The target is a bacterial Fe-S cluster protector protein.

Target sequence: MAEVTCARCEKVGPALDHLPMAGARGTLVRSRICVPCWELWVEESKLLINHHGIEVADPQQRKRLYPIMAEFLKLPEL

Starting antibody Fv, numbered sequentially along its heavy (H:) and light (L:) chains: VH: EVQLQQSGPELVKPGASVKISCKTSGYTSKIYDMYWVKQSLGKSLEWIGGNYPELGMTTYKQFFKGKATLTVDKSSSTAYMELRSLTSEDSAVYYCARDKRIRIYVYSFWGQGTSVTVSS VL: DIVMTQSQKFMSTSVGDRVSVTCKSSQNVGNVVAWYQQKPGQSPKALIYSASKRHSGVPDHFTGSGSGTDFTLTISNVQSADLAEYFCQQIYSSSDTFGGGTKLEIK

Predicted starting complex, target first:
Amino acid sequence: MAEVTCARCEKVGPALDHLPMAGARGTLVRSRICVPCWELWVEESKLLINHHGIEVADPQQRKRLYPIMAEFLKLPEL
Amino acid sequence: EVQLQQSGPELVKPGASVKISCKTSGYTSKIYDMYWVKQSLGKSLEWIGGNYPELGMTTYKQFFKGKATLTVDKSSSTAYMELRSLTSEDSAVYYCARDKRIRIYVYSFWGQGTSVTVSS
Amino acid sequence: DIVMTQSQKFMSTSVGDRVSVTCKSSQNVGNVVAWYQQKPGQSPKALIYSASKRHSGVPDHFTGSGSGTDFTLTISNVQSADLAEYFCQQIYSSSDTFGGGTKLEIK
């Protein structure tokens, strides 16, 4: 099981065993974020989507989540 | 410390419009939602709508669509609510409010309120 | 819109008592419920978020509980300073509806 020093929690923890999303953003997340912190983002994103009525099928609305994700996970914006 | 300063009281005639400002001091977040709330004298709090600048979205309670217009000027850290076609039913205290920098889903900070009185 | 119902408009209590303010949502809102205190002439003040977590600086005699549709704010060892109106709010949907309020009187 691969490990990562997590950018968000600063602890060594289990790395994701798959790309959580396509492209460079998925590679960044897998390389920098532990599984527990990724799961916290998944739960936070559900609240954001529901509270703001975000249509995730619309790429323009979906991409507006990316800066919020970067701040939540303490990652650089791409 | 985050503080929300609202514009002063308004006394207006029916049919007029008012524009209430809400300026944030101590604002450092890239992601701050702004909410607006109405409270008629002796009555409950009523949600009007929210601005979500990072998402480029504005939402309104159905009743306030066409009555209220919510805008934000990020360069001055000032949010605005315009109320149009005022009637006596619009007489209330109006609040701006916002969550913390990282959302915890509560209105953590409130303005002092702006009294609007519509009299004939 | 999700309706938040506070069935008791008024409650009367004495210093030292324990009182529970109830709030019921018309739909499941998980735990995304907040509670506010509003003293006469003042803006609302956040007390509770996520149904049960105290906001910063809130005394520990305020306790929130519940999930789904039924929520309770409990005030233990009531103080005279707790004279206020209390509102629940759901922030689960895109319309952040408030309850009708419960005015707490201290005998």
């Amino acid at each position: 099981m691969a490990e990562v020093t997590c950018a968000r929690c600063e602890k060594v923890g289990p790395a994701l065993d798959h790309l959580p999303m396509a492209g460079a953003r998925g590679t960044l997340v897998r390389s920098r974020i532990c599984v527990p912190c990724w799961e916290l983002w998944v739960e936070e994103s559900k609240l954001l989507i529901n509270h703001h009525g975000i249509e995730v099928a619309d790429p323009q609305q979906r991409k507006r989540l990316y800066p919020i994700m970067a701040e939540f996970l303490k990652l650089p914006e791409l | 410390e985050v503080q929300l300063q609202q514009s002063g009281p308004e006394l207006v005639k029916p049919g007029a419009s008012v524009k209430i400002s809400c300026k944030t001091s101590g604002y450092t977040s890239k992601i701050y939602d702004m909410y607006w709330v109405k409270q008629s004298l002796g009555k409950s709090l009523e949600w009007i709508g929210g601005n979500y600048p990072e998402l480029g979205m504005t939402t309104y309670k159905q009743f306030f669509k066409g009555k209220a217009t919510l805008t934000v000027d990020k360069s001055s850290s000032t949010a605005y609510m315009e109320l149009r076609s005022l009637t006596s039913e619009d007489s209330a205290v109006y609040y701006c409010a916002r969550d913390k920098r990282i959302r915890i889903y509560v209105y953590s900070f409130w303005g002092q309120g702006t009294s609007v009185t519509v009299s004939s | 819109d999700i309706v938040m119902t506070q069935s008791q408009k008024f409650m009367s209590t004495s210093v030292g008592d324990r009182v529970s303010v109830t709030c019921k949502s018309s739909q499941n809102v998980g735990n995304v419920v907040a509670w506010y205190q509003q003293k006469p002439g003042q803006s609302p003040k956040a007390l509770i978020y996520s149904a049960s977590k105290r906001h910063s600086g809130v005394p520990d005699h305020f306790t929130g509980s519940g999930s789904g549709t039924d929520f309770t704010l409990t005030i233990s060892n009531v103080q005279s300073a707790d004279l206020a109106e209390y509102f629940c709010q759901q922030i689960y949907s895109s319309s952040d509806t408030f309850g009708g309020g419960t005015k707490l009187e201290i005998k």

All structures and binding effects here are model predictions, and experiments might show something different.

The first trial made the mutations H:D33L and H:Y105H in the starting design, the current lead at that point. H:D33, in CDR-H1, had hydrogen-bonded to the target's H52 (residues without a chain prefix are always the target's). H:Y105, in CDR-H3, had hydrogen-bonded to E44 and lain against E44, L47 and H51. The variant ranked lower. The leucine, unable to hydrogen-bond through its side chain, found no steady contact, and the smaller histidine only grazed E44. Either loss could have been responsible.

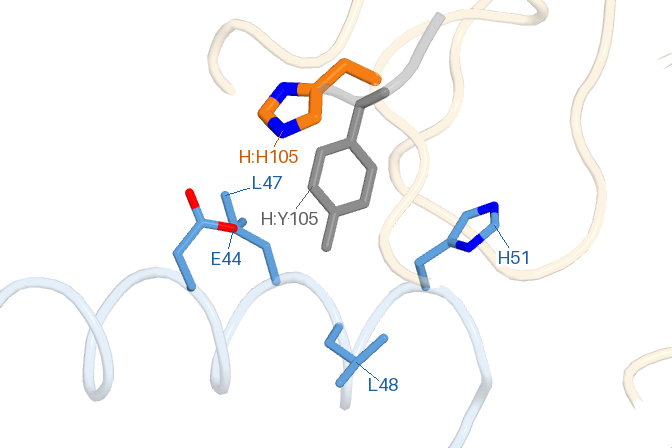
H:Y105H beside the target's E44, L47, L48 and H51, with the old side chain gray, the new one orange and target residues blue. In every panel, a dashed line is a polar contact in that particular model; some don't hold up in repeat predictions, and the text doesn't count them.

Trial 2 paired H:I31V with H:R103T. The CDR-H1 isoleucine had rested on E71, and the CDR-H3 arginine on L48. Predicted affinity was lower. The valine lost steady contact, the threonine sat against E44 instead of L48, and the salt bridge from H:R101 to E71 disappeared. Shorter side chains may have left this helical surface less well covered.

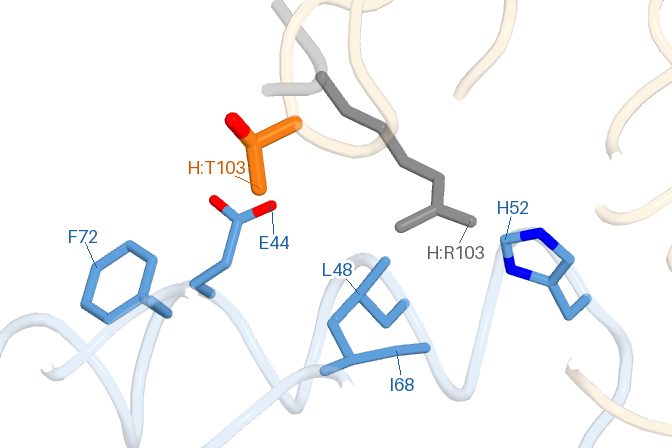
H:R103T with the target's E44, L48, H52, I68 and F72.

In CDR-L3, trial 3 introduced L:S94N and L:D96F. The serine had only brushed the stretch from N50 to G53, whereas the aspartate had lain against H51 and hydrogen-bonded to it. This design ranked far lower and could not be placed reliably on the target. Losing a polar partner for H51 was a plausible cause, though the asparagine may have contributed.

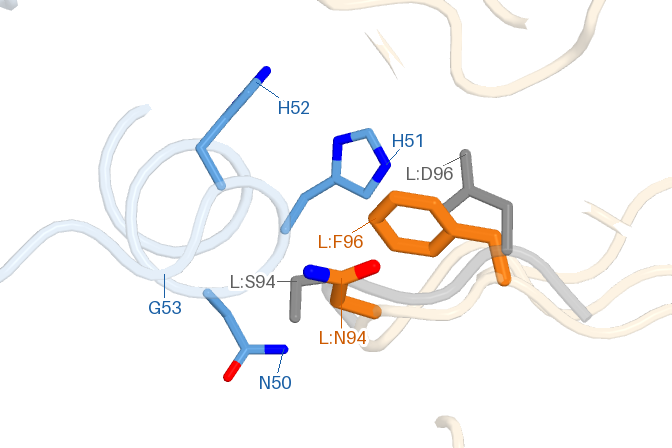
L:D96F and L:S94N laid onto the earlier design's pose, near the target's N50, H51, H52 and G53.

Trial 4 combined H:L55Y, L:S93N and L:D96G. H:L55, in CDR-H2, had nestled among H52, I54, R64 and I68, with a backbone hydrogen bond to R64. L:S93 had skimmed N50 and H51, and L:D96 had bonded to H51. The set was predicted to be very harmful. With the binding mode uncertain, no new contacts could be trusted, but two well-connected side chains had been replaced at once.

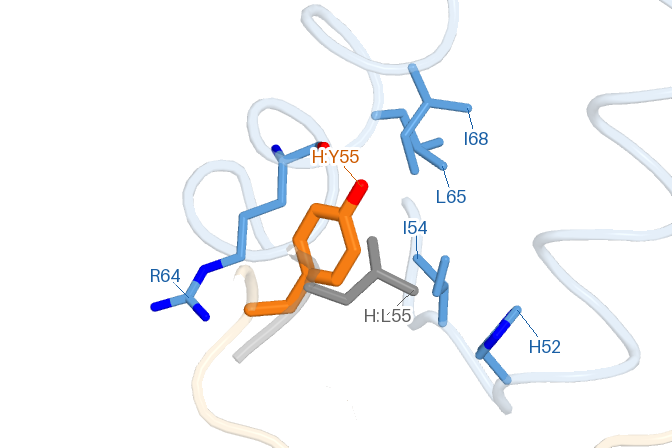
H:L55Y laid onto the earlier design's pose, among the target's H52, I54, R64, L65 and I68.

Next came H:Y52P, H:R101K and L:V32T. The CDR-H2 tyrosine had leaned on the target's H52, the arginine had formed a salt bridge with E71, and the CDR-L1 valine had hardly reached L47. Predicted affinity was much lower, and no dependable pose emerged. Proline removes the aromatic ring and restricts the backbone, so it may have distorted CDR-H2, but its effect was not separated from the others.

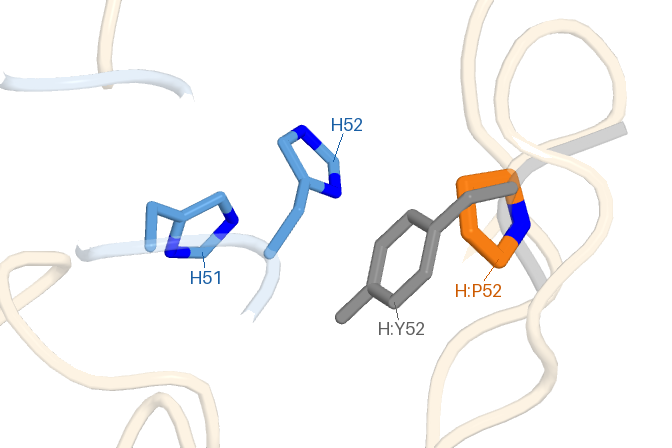
H:Y52P next to the target's H51 and H52.

Trial 6 placed tyrosines side by side with H:L55Y and H:G56Y. The leucine had contacted H52, I54, R64 and I68, while the glycine had just grazed R64. The result ranked below the current lead, and its placement was uncertain. Two large rings might have strained the loop, particularly if it relied on glycine's flexibility.

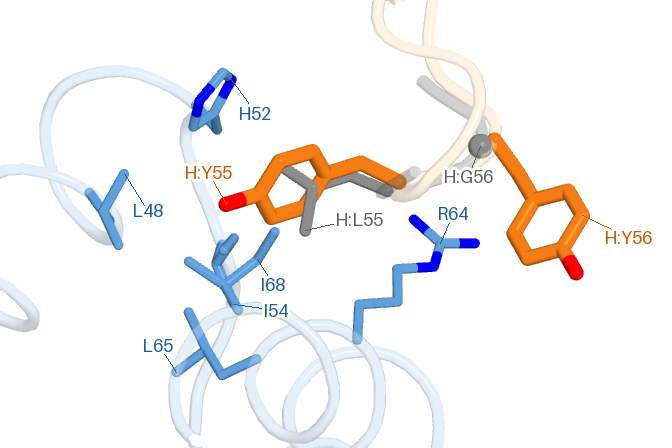
H:L55Y and H:G56Y near the target's H52, I54, R64 and I68.

H:Y52V and L:I91L made up trial 7. The tyrosine had touched the target's H52, and the CDR-L3 isoleucine its neighbor H51. Together they were predicted to be harmful. The valine still reached H52, but the leucine scarcely met H51. Although H:I102 gained contacts with H52 and I68, the H:R101 salt bridge to E71 was lost. A looser fit around the two histidines may have outweighed the gains.

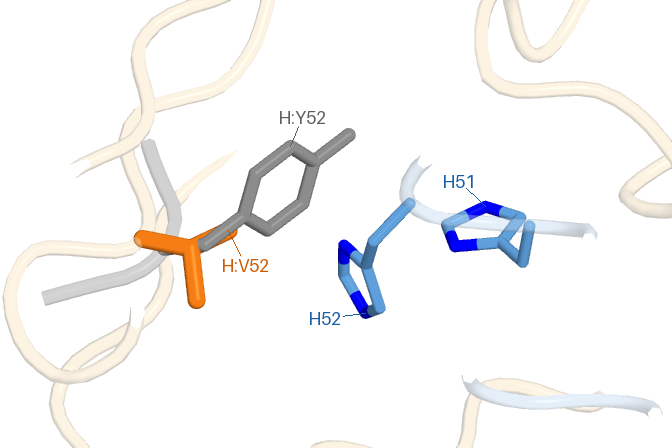
H:Y52V beside the target's H51 and H52.

Trial 8 tested H:I31F and L:I91V, replacing isoleucines that had lain against E71 and H51, respectively. The pair was predicted to be harmless, ranking about level with the current lead, and was not kept. The phenylalanine settled on I68, which H:E54 no longer touched, and the valine stayed on H51. These hydrophobic swaps seemed to redistribute contacts with little net effect.

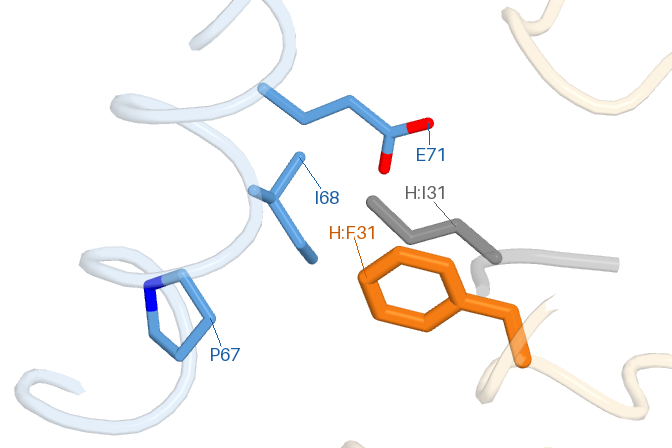
H:I31F with the target's P67, I68 and E71.

Trial 9 changed CDR-H2 through H:Y52R and H:L55I. The tyrosine had rested on the target's H52, and the leucine had spanned H52, I54, R64 and I68. Predicted affinity was lower. The arginine kept contact with H52 and added a hydrogen bond to its backbone, but the isoleucine retained only a glancing touch on R64. Isoleucine branches closer to the backbone than leucine, so shape may have mattered here as well as hydrophobicity.

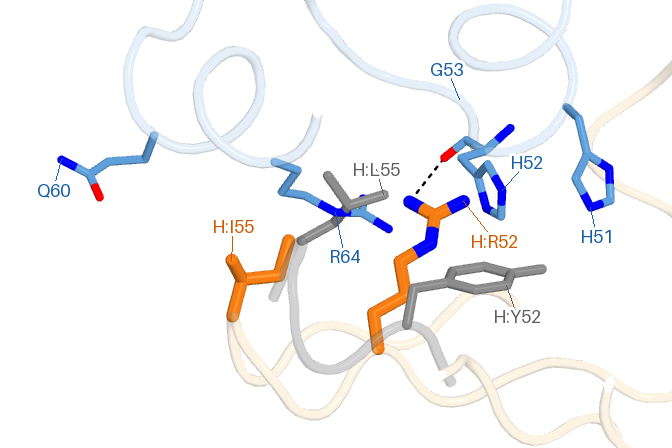
H:L55I and H:Y52R, with the old binder laid onto the new pose, near the target's H51, H52, G53 and R64.

In trial 10, H:D33N accompanied H:L55Y. The aspartate had hydrogen-bonded to H52, and the leucine had sat between that histidine, I54, R64 and I68. The variant ranked far lower, with no trustworthy pose. Asparagine can still hydrogen-bond but lacks aspartate's charge; whether that change or the tyrosine mattered more remained open.

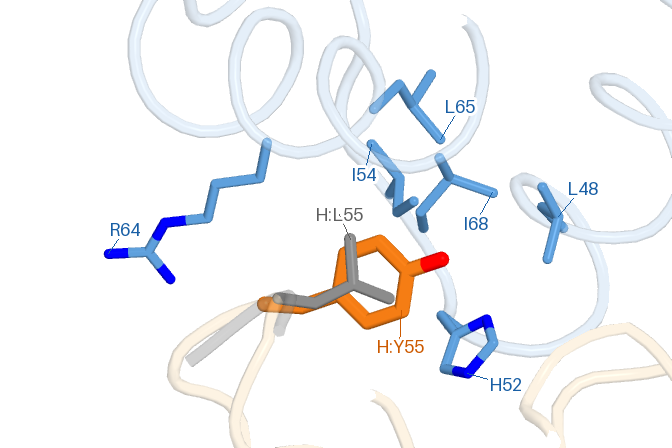
H:L55Y among the target's L48, H52, I54, R64 and I68.

Trial 11 brought in H:E54R and H:Y105F. The CDR-H2 glutamate had lain against I68, and the tyrosine had covered E44, L47 and H51, hydrogen-bonding to E44. This design ranked higher and became the current lead. The arginine kept the I68 contact and formed a salt bridge with E71, while the phenylalanine lay on L47 and L48. Nearby, H:I102 picked up E71 and F72. A positive charge probably suited the acidic E71, and a nonpolar ring the leucines, though neither mutation was tested alone.

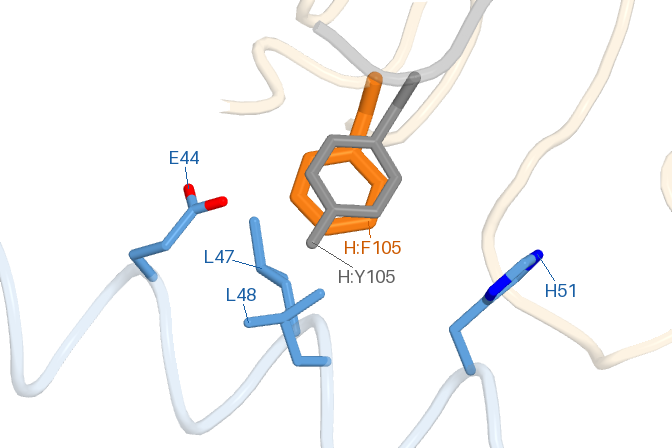
H:Y105F against the target's E44, L47, L48 and H51.

On that new background, trial 12 added L:I91L and L:D96H. The isoleucine had pressed against H51, and the aspartate had hydrogen-bonded to it. Predicted affinity was higher, and both were carried forward. Each new residue lay against H51, with hydrogen bonds from the leucine's backbone to H51 and from the histidine to the backbone of H51. H:Y35 also gained a hydrogen bond to H51, and H:D33 one to H52. Unlike the phenylalanine and glycine tried earlier, histidine offered both a ring and polar atoms, which may explain its fit. L:I91L had also appeared in a lower-ranking pair, so its own contribution was unclear.

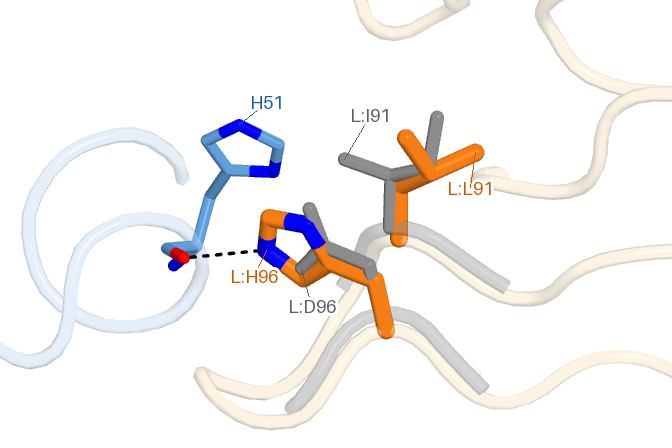
L:D96H and L:I91L around the target's H51, with the old binder laid onto the new pose.

Trial 13 comprised H:Y32H, H:R101S and H:R103F. In the current lead, neither H:Y32 nor H:R101 had a steady target contact, while H:R103 touched E44 and F72. The combination was predicted to be helpful and became the current lead. The histidine and serine made no lasting contacts, but the phenylalanine lay among E44, L48, I68, E71 and F72. Covering this largely hydrophobic patch with an aromatic ring was a likely source of the gain, although the other two mutations could have acted indirectly.

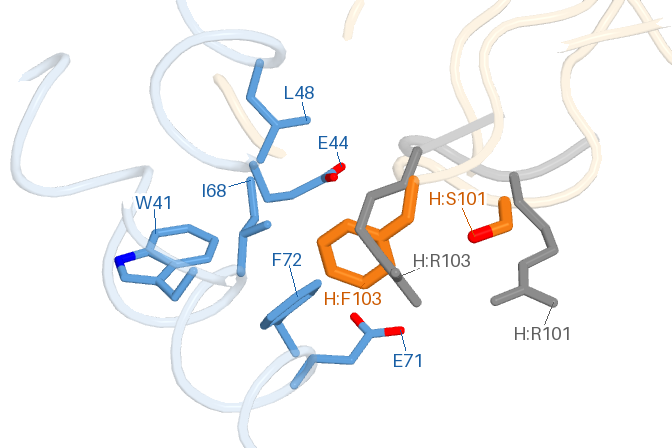
H:R103F and H:R101S with the target's W41, E44, L48, I68, E71 and F72.

Trial 14 made H:R54G and H:F105L. The arginine had supplied a salt bridge to E71, and the phenylalanine had covered L47, L48 and H51. The design ranked lower. Glycine only brushed R64, the leucine retained just H51, and L:Y92 lost its contact with L47. Both the missing charge pair and the reduced cover over the target's leucines probably carried a cost.

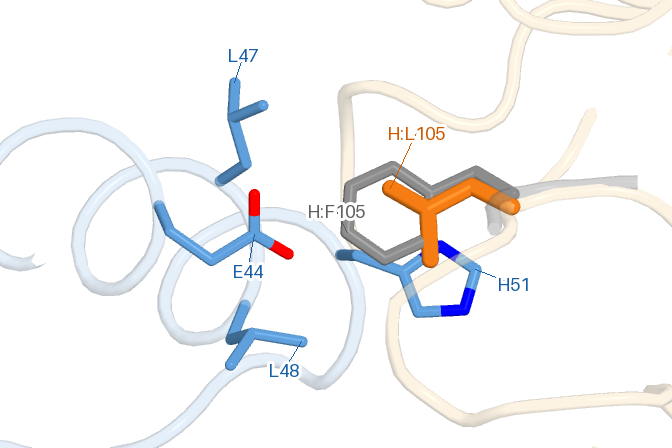
H:F105L beside the target's E44, L47, L48 and H51.

H:F103R, H:S108D and L:S94A followed in trial 15. The phenylalanine had contacted E44, L48, I68, E71 and F72; H:S108 had no steady partner; and L:S94 had shared a backbone-to-backbone hydrogen bond with N50. Predicted affinity was lower. The alanine preserved that bond, and the aspartate made no stable contact. The restored arginine touched F72 and formed a salt bridge with E44, but gave up L48, I68 and E71. This suggested that the charge pair did not make up for the ring's broader coverage.

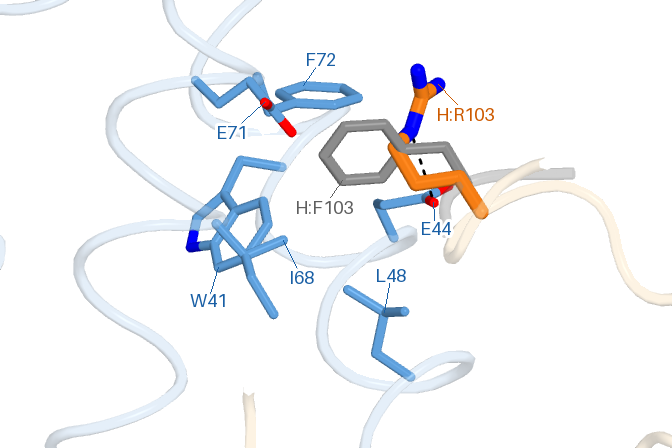
H:F103R among the target's W41, E44, L48, I68, E71 and F72.

Trial 16 joined H:R54G, H:L55Y and H:F103N. The arginine had paired with E71, the leucine had touched H52, I54, R64 and I68, and the phenylalanine had filled the patch around L48 and F72. The set was predicted to be strongly harmful. The glycine made a backbone hydrogen bond to R64, and the asparagine hardly reached E44. The tyrosine kept all the leucine's partners, showing that it could be accommodated, so the lost salt bridge and hydrophobic cover were the more evident explanations.

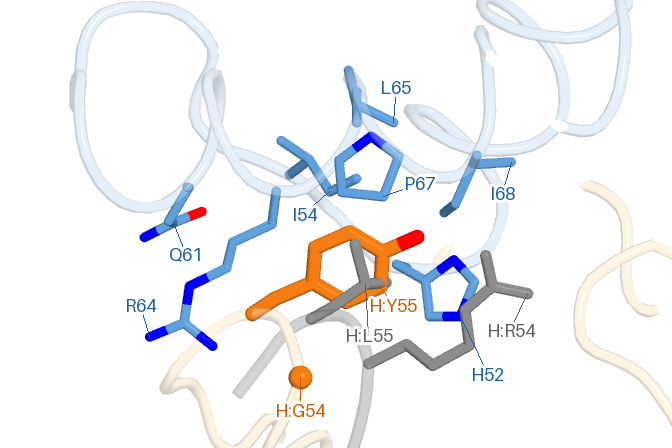
H:L55Y and H:R54G near the target's H52, I54, R64, P67 and I68.

Trial 17 applied H:Y35E, H:L55K and L:L91I. The CDR-H1 tyrosine had hydrogen-bonded to H51, H:L55 had occupied its site beside R64 and I68, and L:L91 had held H51 through packing and a backbone hydrogen bond. The variant ranked far lower and had no reliable placement. Lysine would bring a positive charge into a partly hydrophobic site next to R64, and the other mutations could have disturbed the contacts around H51.

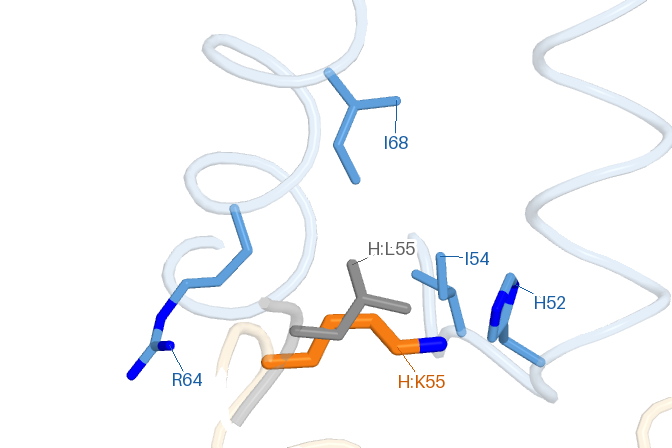
H:L55K laid onto the earlier design's pose, among the target's H52, I54, R64 and I68.

The best design was the one from trial 13, carrying H:Y32H, H:E54R, H:R101S, H:R103F, H:Y105F, L:I91L and L:D96H. It ranked far higher than the start, and its interface was predicted with confidence.

Final sequence: VH: EVQLQQSGPELVKPGASVKISCKTSGYTSKIHDMYWVKQSLGKSLEWIGGNYPRLGMTTYKQFFKGKATLTVDKSSSTAYMELRSLTSEDSAVYYCARDKSIFIFVYSFWGQGTSVTVSS VL: DIVMTQSQKFMSTSVGDRVSVTCKSSQNVGNVVAWYQQKPGQSPKALIYSASKRHSGVPDHFTGSGSGTDFTLTISNVQSADLAEYFCQQLYSSSHTFGGGTKLEIK

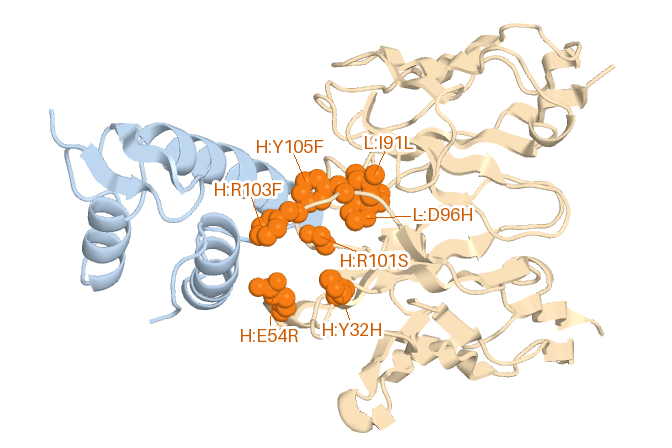
The whole final complex, with the target pale blue, the binder pale orange and side chains that differ from the start shown as orange spheres.

For this target, the predictions favored close packing and hydrogen bonds around H51 and H52. H:Y35, L:L91 and L:H96 engaged H51, while H:D33 and H:Y52 engaged H52, and L:Y92 and L:S94 bonded to the adjacent N50. The hydrophobic helical surface was best served by aromatic, nonpolar side chains: H:F103 over L48, I68 and F72, and H:F105 over L47 and L48. Leucine suited H:55, among H52, I54, R64 and I68, and positive charges suited E71, which paired with H:R54 and H:K30.

The predictions disfavored smaller or polar replacements for the two phenylalanines, glycine at H:54, loss of hydrogen bonding at L:96, and the replacements tried at H:33, H:52 and H:55. Because every trial combined mutations, these preferences were inferred from combinations rather than established residue by residue.